The starting design is a 68-residue minibinder that lies against two helices of its target, a BHLH domain-containing protein from Sordariomycetes.

Target sequence: MAAPSQQAPPPGPGLEEGDRPRPLTEAEKKANHIASAEQKRRQAIREGFDRLSEIVPGLKGQARSEALVLKKTLDFARQLMQERKALIEELDALGEHVDSEIRL

Starting design: QIDLAALERMAESGSPYSSLLGYAVLSVFDPDHPRVAEAYSEYERIAEQEDDPDLRRLVERIRRILAA

Predicted complex (target, then binder):
Amino acid sequence: MAAPSQQAPPPGPGLEEGDRPRPLTEAEKKANHIASAEQKRRQAIREGFDRLSEIVPGLKGQARSEALVLKKTLDFARQLMQERKALIEELDALGEHVDSEIRL
Amino acid sequence: QIDLAALERMAESGSPYSSLLGYAVLSVFDPDHPRVAEAYSEYERIAEQEDDPDLRRLVERIRRILAA
């Protein structure tokens, strides 16, 4: 009569005769779902940075870190908007200059 | 010069990370577009509320860069 299973060995590979995949524990099922979600998240982030590198001049084809790509993208956008803001202020000043001449 | 249509497509993608990145850049280029600024602020709020460390790191980096 075989002894009962008082030895509670840790779950592990039991590849002897008849290769049977063991069932996943609930913790393993949860860990697999978490890992799959993290993989999708990392892929989605990579795709987003690849799109930025295609859109922003000077970044296409560079193997740069995500932090560097993000910094260069936002610095470029800020520089363009500082230039746009300065142009708008020049146009407003020209408008105010015309208005002041009319008063005089 | 930058392709704003490509940024809009990126912002309207189904990925929250691509949408965050797209709206962050669009909010700099087109601050007068009320839906862009509102959409970016919504992603900031989502990043604070959800347990998504990648989204939170992106928001924090964007804020740091824009504040500098």

The binder's first helix rests on target Leu52 and Ile55, its second reaches from target Arg41 to Met81, and its fourth covers target Phe49, Leu70 and Leu74. Bordering this largely hydrophobic surface, target Arg41 forms salt bridges with binder Asp52 and Asp54, while target Arg78 hydrogen-bonds to the binder's C-terminal backbone. All structures and outcomes here are computational predictions of the interface, not measurements.

## Round 1: D54E/A68G

Binder Asp54 pairs with target Arg41 and touches Ile45, while binder Ala68 hydrogen-bonds through its backbone to target Arg78. With D54E/A68G, predicted affinity decreases relative to the baseline, the best design so far. The longer Glu54 switches to target Arg42, and Gly68 loses the hydrogen bond. Either change may outweigh new packing between binder Leu66 and target Leu74.

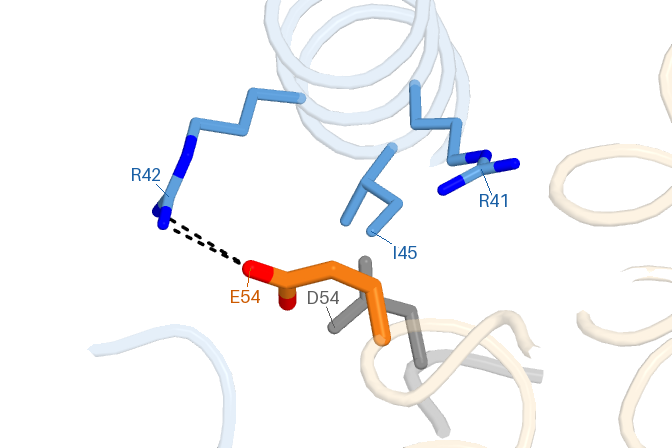
D54E is shown with the old side chain gray, the new one orange, and target Arg41, Arg42 and Ile45 blue. Throughout, dashed lines are the polar contacts of just the one model drawn; only those that persist from model to model count as bonds in the text.

## Round 2: A6F/L7V/I65R

Binder Ala6 and Leu7 share target Ile55, and binder Ile65 lies against target Leu70, Lys71 and Leu74. Predicted affinity is far lower than the baseline's. No reliable binding arrangement emerges, so the cause is uncertain: phenylalanine may crowd Ile55, or arginine may suit the leucines and positive lysine poorly.

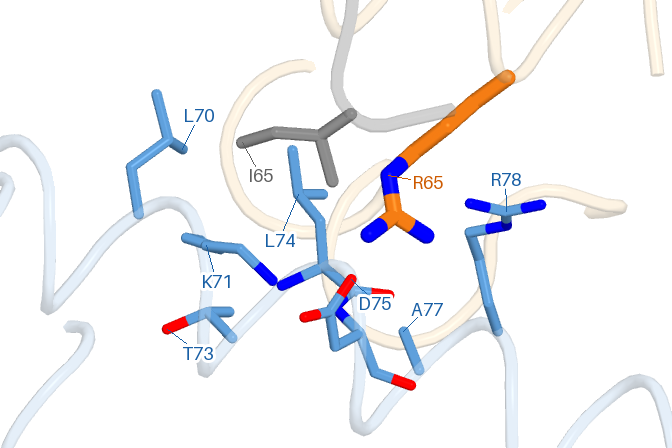
I65R is overlaid on the earlier pose, near target Leu70, Lys71 and Leu74.

## Round 3: Q1W/R9Y

Binder Gln1 has no stable partner, and Arg9 only grazes target Arg51. The variant is predicted to perform worse than the baseline. Trp1 brushes target Ile55, Pro57 and Phe76, while Tyr9 makes no lasting contact. These marginal changes do not readily explain the decline.

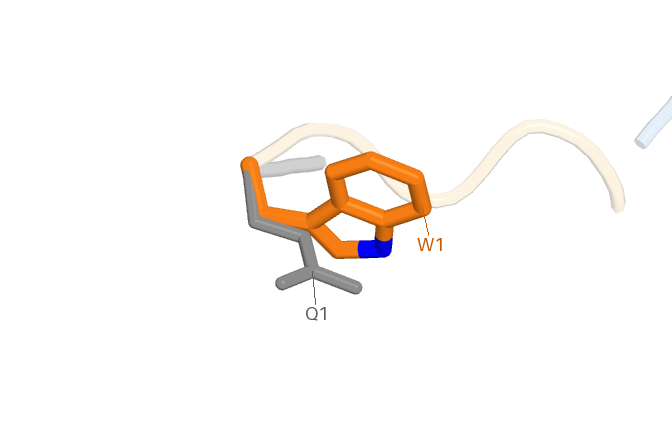
Q1W is shown with no target residue close enough to draw.

## Round 4: L21R/V25I/F29L

Binder Leu21 sits against target Gly48, Phe49 and Leu52, Val25 skims the area around target Thr73, and Phe29 covers target Ala77, Leu80 and Met81. Together, the replacements are predicted to hinder binding severely. The binder cannot be confidently placed. Burying a charge at position 21 is a plausible cause, though not an isolated one.

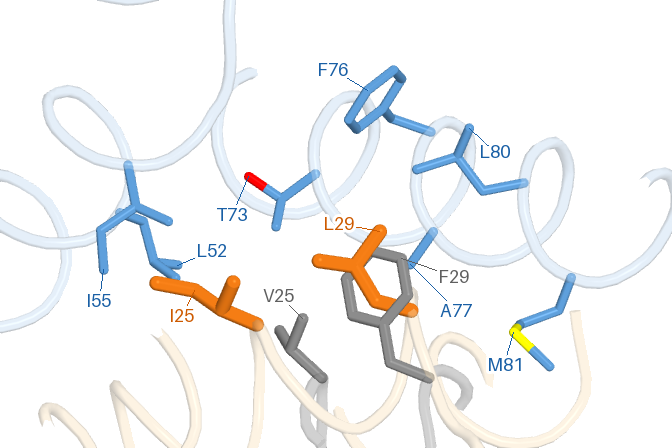
F29L and V25I are overlaid on the earlier pose, near target Thr73, Ala77, Leu80 and Met81.

## Round 5: Y17W/I65W

Binder Tyr17 lies along target Arg41, Ala44 and Ile45, and Ile65 along target Leu70, Lys71 and Leu74. With tryptophan at both positions, computed affinity falls sharply from the baseline. No dependable complex results, perhaps because one or both sites cannot accommodate the larger ring system.

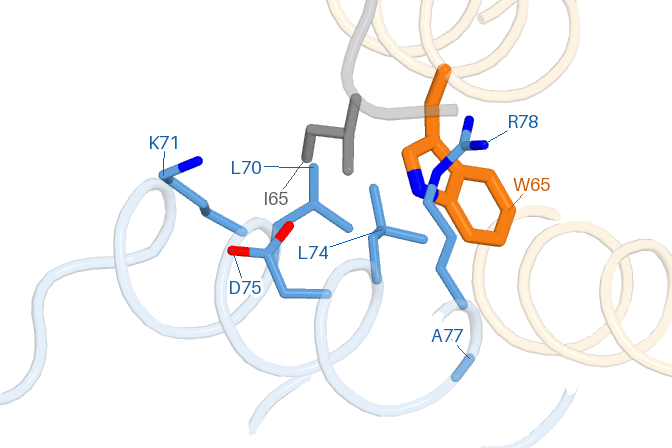
I65W is shown with target Leu70, Lys71, Leu74 and Arg78.

## Round 6: V28M/D32Y/L66F

Binder Val28 meets target Ala77 and Arg78, Leu66 offers its backbone to that arginine, and Asp32 has no persistent contact. Expected affinity is much lower than the baseline's. The binding geometry is unresolved, but larger side chains at 28 and 66 could crowd the surroundings of target Arg78.

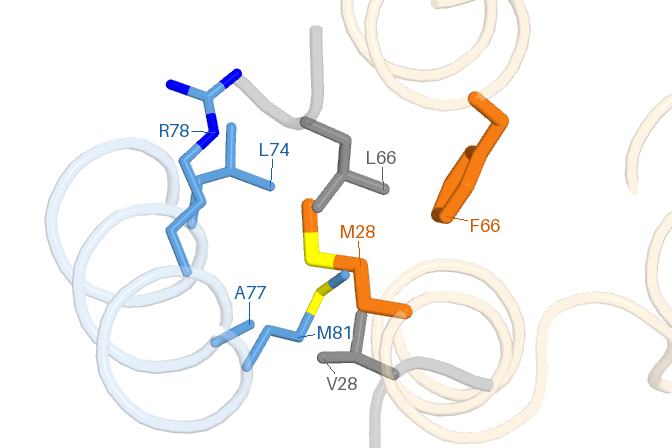
V28M and L66F appear beside target Leu74, Ala77, Arg78 and Met81.

## Round 7: M10L/S15F/F29W

Binder Met10 covers target Gly48, Arg51 and Leu52, Ser15 grazes target Ala44, and Phe29 rests on target Ala77, Leu80 and Met81. In the prediction, this variant performs far worse than the baseline. Its placement is uncertain, and added aromatic bulk at 15 or 29 may be responsible.

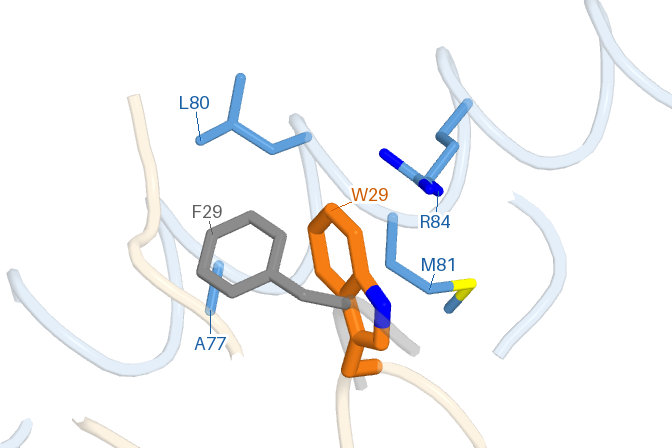
F29W is shown with target Ala77, Leu80, Met81 and Arg84.

## Round 8: I2V/R9H

Binder Ile2 spans target Ile55 and Phe76, while Arg9 lightly touches target Arg51. I2V/R9H is predicted to hinder binding. His9 keeps the light contact, but Val2 packs only against target Phe76, suggesting that isoleucine's extra carbon provides useful reach.

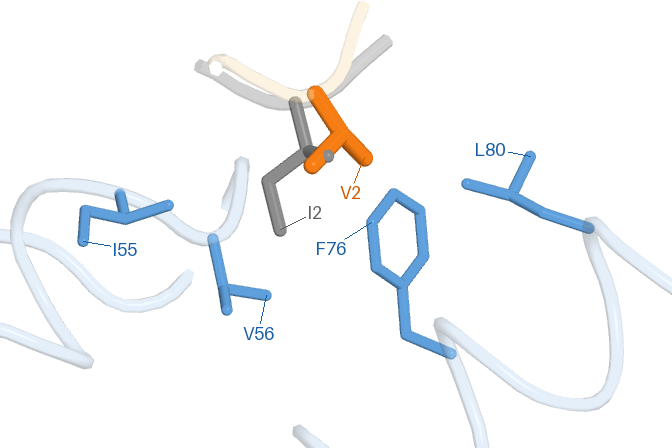
I2V appears beside target Ile55, Val56, Phe76 and Leu80.

## Round 9: M10L/F29L

Leucine replaces both binder Met10, which contacts target Gly48, Arg51 and Leu52, and binder Phe29, which contacts target Ala77, Leu80 and Met81. Predicted affinity increases, and the variant becomes the baseline.

Leu10 gives up Gly48, and Leu29 keeps the same partners. Fit may therefore matter more than coverage: leucine is less flexible than methionine and smaller than phenylalanine. Neither replacement can be credited alone, but their joint success points toward the accompanying changes as the trouble in rounds 4 and 7.

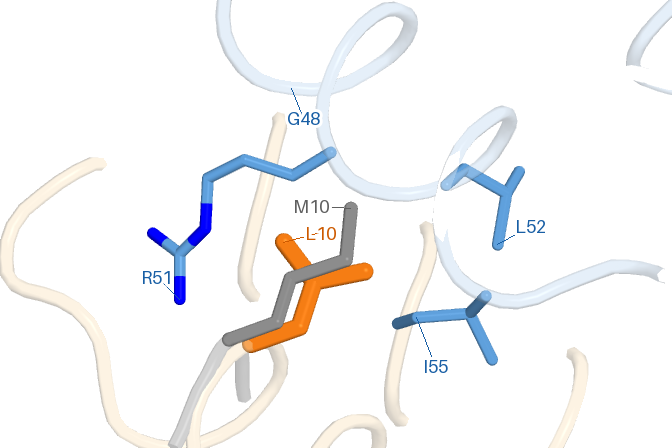
M10L is shown with target Gly48, Arg51, Leu52 and Ile55.

## Round 10: V25T/Q49R/R61S

In the new baseline, binder Val25 rests on target Thr73, Gln49 has no stable partner, and Arg61 brushes target Glu66, Ala67 and Leu70. Modelled affinity is higher, and all three replacements are carried forward.

Thr25 retains Thr73, Arg49 stays unengaged, and Ser61 grazes Leu70. Binder Arg57 gains a salt bridge to target Glu66, possibly because removing the neighbouring arginine relieves competition. This may offset the loss of binder Leu29's packing against target Met81 and binder Asp52's bridge to target Arg41.

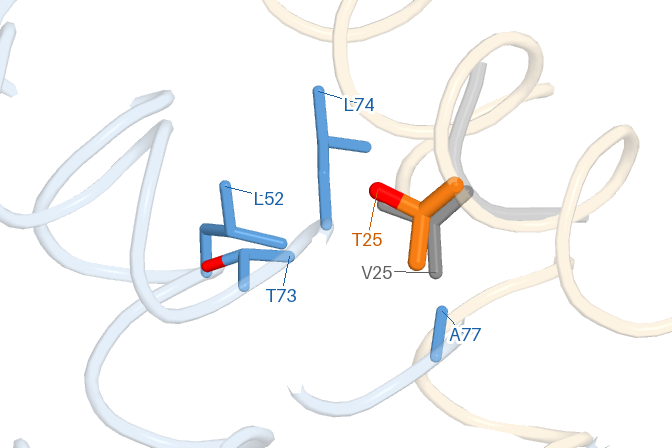
V25T appears beside target Leu52, Thr73, Leu74 and Ala77.

## Round 11: Y17Q/L21E/I65W

Binder Tyr17, Leu21 and Ile65 cover the patches around target Ile45, Phe49 and Leu74, respectively. The variant is expected to perform far worse than the baseline. No trustworthy arrangement is found. Losing an aromatic ring, burying a carboxylate and enlarging position 65 could each disrupt hydrophobic packing.

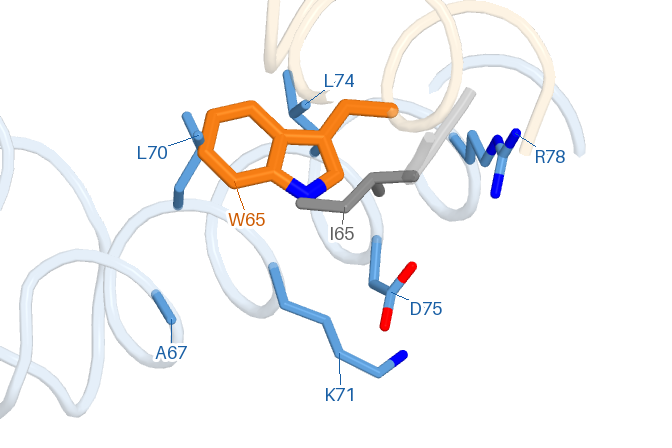
I65W is overlaid on the earlier pose, near target Leu70, Lys71 and Leu74.

## Round 12: Q1G/E8H/S15N

Binder Gln1 now skims target Pro57 and Phe76, Glu8 has no lasting contact, and Ser15 grazes target Ala44. The combination is predicted to be roughly neutral for binding and is not kept. Gly1 and His8 behave like their predecessors. Asn15 packs against target Ala44 and hydrogen-bonds to its backbone, perhaps merely replacing a bond to water.

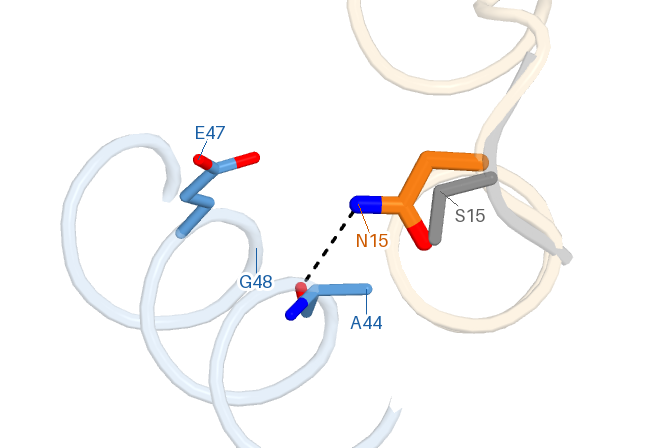
S15N is shown with target Ala44, Glu47 and Gly48.

## Round 13: G14P/S15N

In the binder's loop, Gly14 makes no steady target contact, and Ser15 just reaches target Ala44. Computed affinity approximately matches the baseline, which stands. Pro14 remains unengaged, and Asn15 again bonds to the Ala44 backbone. Two similar outcomes suggest that this peripheral hydrogen bond adds little.

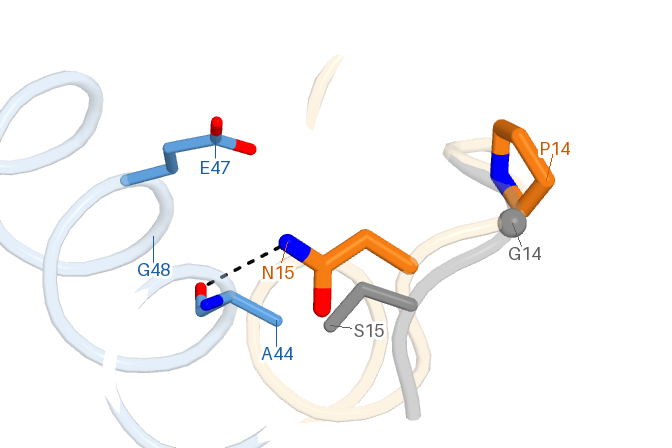
S15N and G14P appear with target Ala44, Glu47 and Gly48.

## Round 14: R9V/L21F/D54N

Binder Arg9 brushes target Arg51, Leu21 fits against target Gly48, Phe49 and Leu52, and Asp54 pairs with target Arg41. Predicted affinity is far below the baseline's. New contacts cannot be assigned reliably, but phenylalanine may overfill its site, and neutral asparagine cannot preserve the salt bridge.

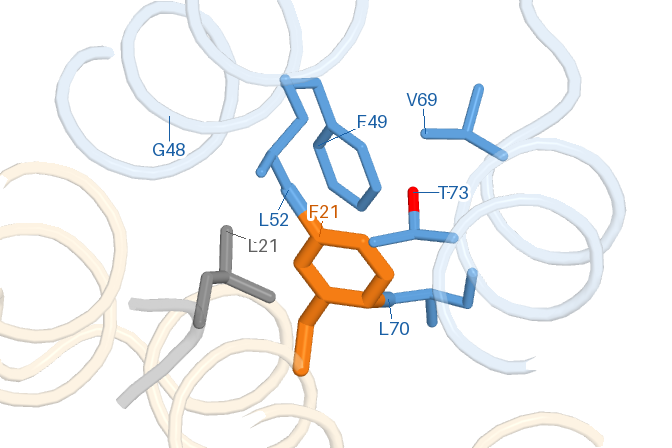
L21F is shown with target Gly48, Phe49, Leu52 and Leu70.

## Round 15: R9Q/S15D/I62N

Binder Arg9 and Ser15 lightly touch target Arg51 and Ala44, respectively, whereas binder Ile62 presses against target Leu70 and Leu74. The variant is modelled as performing much worse than the baseline. It has no well-defined placement, plausibly because a polar amide at 62 would find no hydrogen-bond partner among leucine side chains.

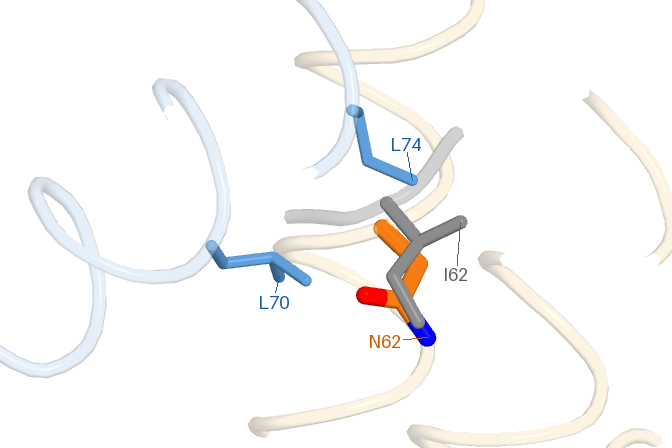
I62N appears beside target Leu70 and Leu74.

## Round 16: L7I/L29M/P31I

Binder Leu7 contacts target Ile55, Leu29 meets target Ala77 and Leu80, and Pro31 rests on target Met81. The replacements are predicted to hinder binding greatly. The resulting complex is too uncertain to show why. All three remain nonpolar, so altered shape or loss of proline's restraint on the loop may matter.

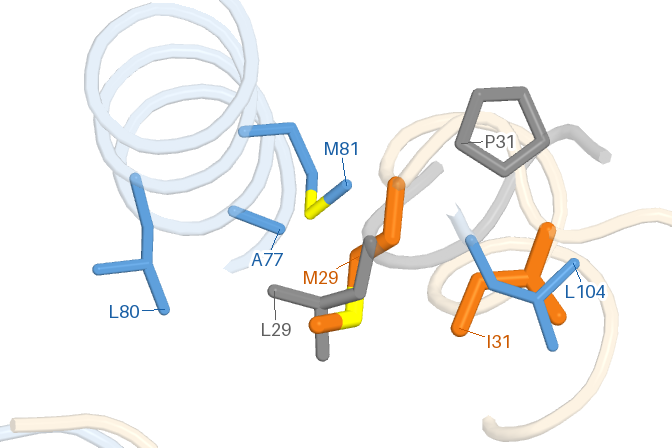
L29M and P31I are shown with target Ala77, Leu80 and Met81.

## The resulting interface

The best design overall is M10L/V25T/F29L/Q49R/R61S, combining rounds 9 and 10. Its interface is confidently modelled, and its predicted binding is far better than the starting design's.

Final design: QIDLAALERLAESGSPYSSLLGYATLSVLDPDHPRVAEAYSEYERIAEREDDPDLRRLVESIRRILAA

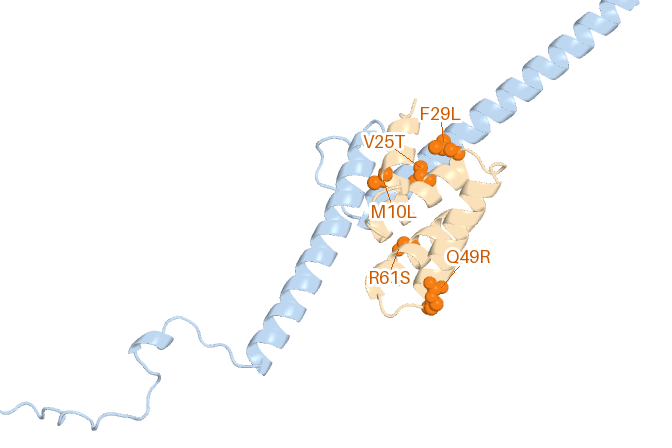
The final complex shows the target in pale blue, the binder in pale orange, and side chains that differ from the start as orange spheres.

The predictions favor medium-sized aliphatic side chains across this target's hydrophobic face: binder Leu10 and Leu21 around target Leu52, Val28 and Leu29 around target Ala77, and Ile62 and Ile65 on target Leu70 and Leu74. Binder Ile2, Ala6 and Leu7 enclose target Ile55, aromatic Tyr17 covers target Ile45, and small Thr25 meets target Thr73. At the edges, they favor binder Asp54 opposite target Arg41, binder Arg57 opposite target Glu66, and a C-terminal backbone available to target Arg78.

The predictions argue against charge or aromatic bulk at binder positions 21 and 65, polarity at 62, enlargement around 28 and 29, and replacing Asp54, while an extra hydrogen bond from position 15 brings no evident benefit. Because every round combines replacements, these preferences for individual positions remain inferences.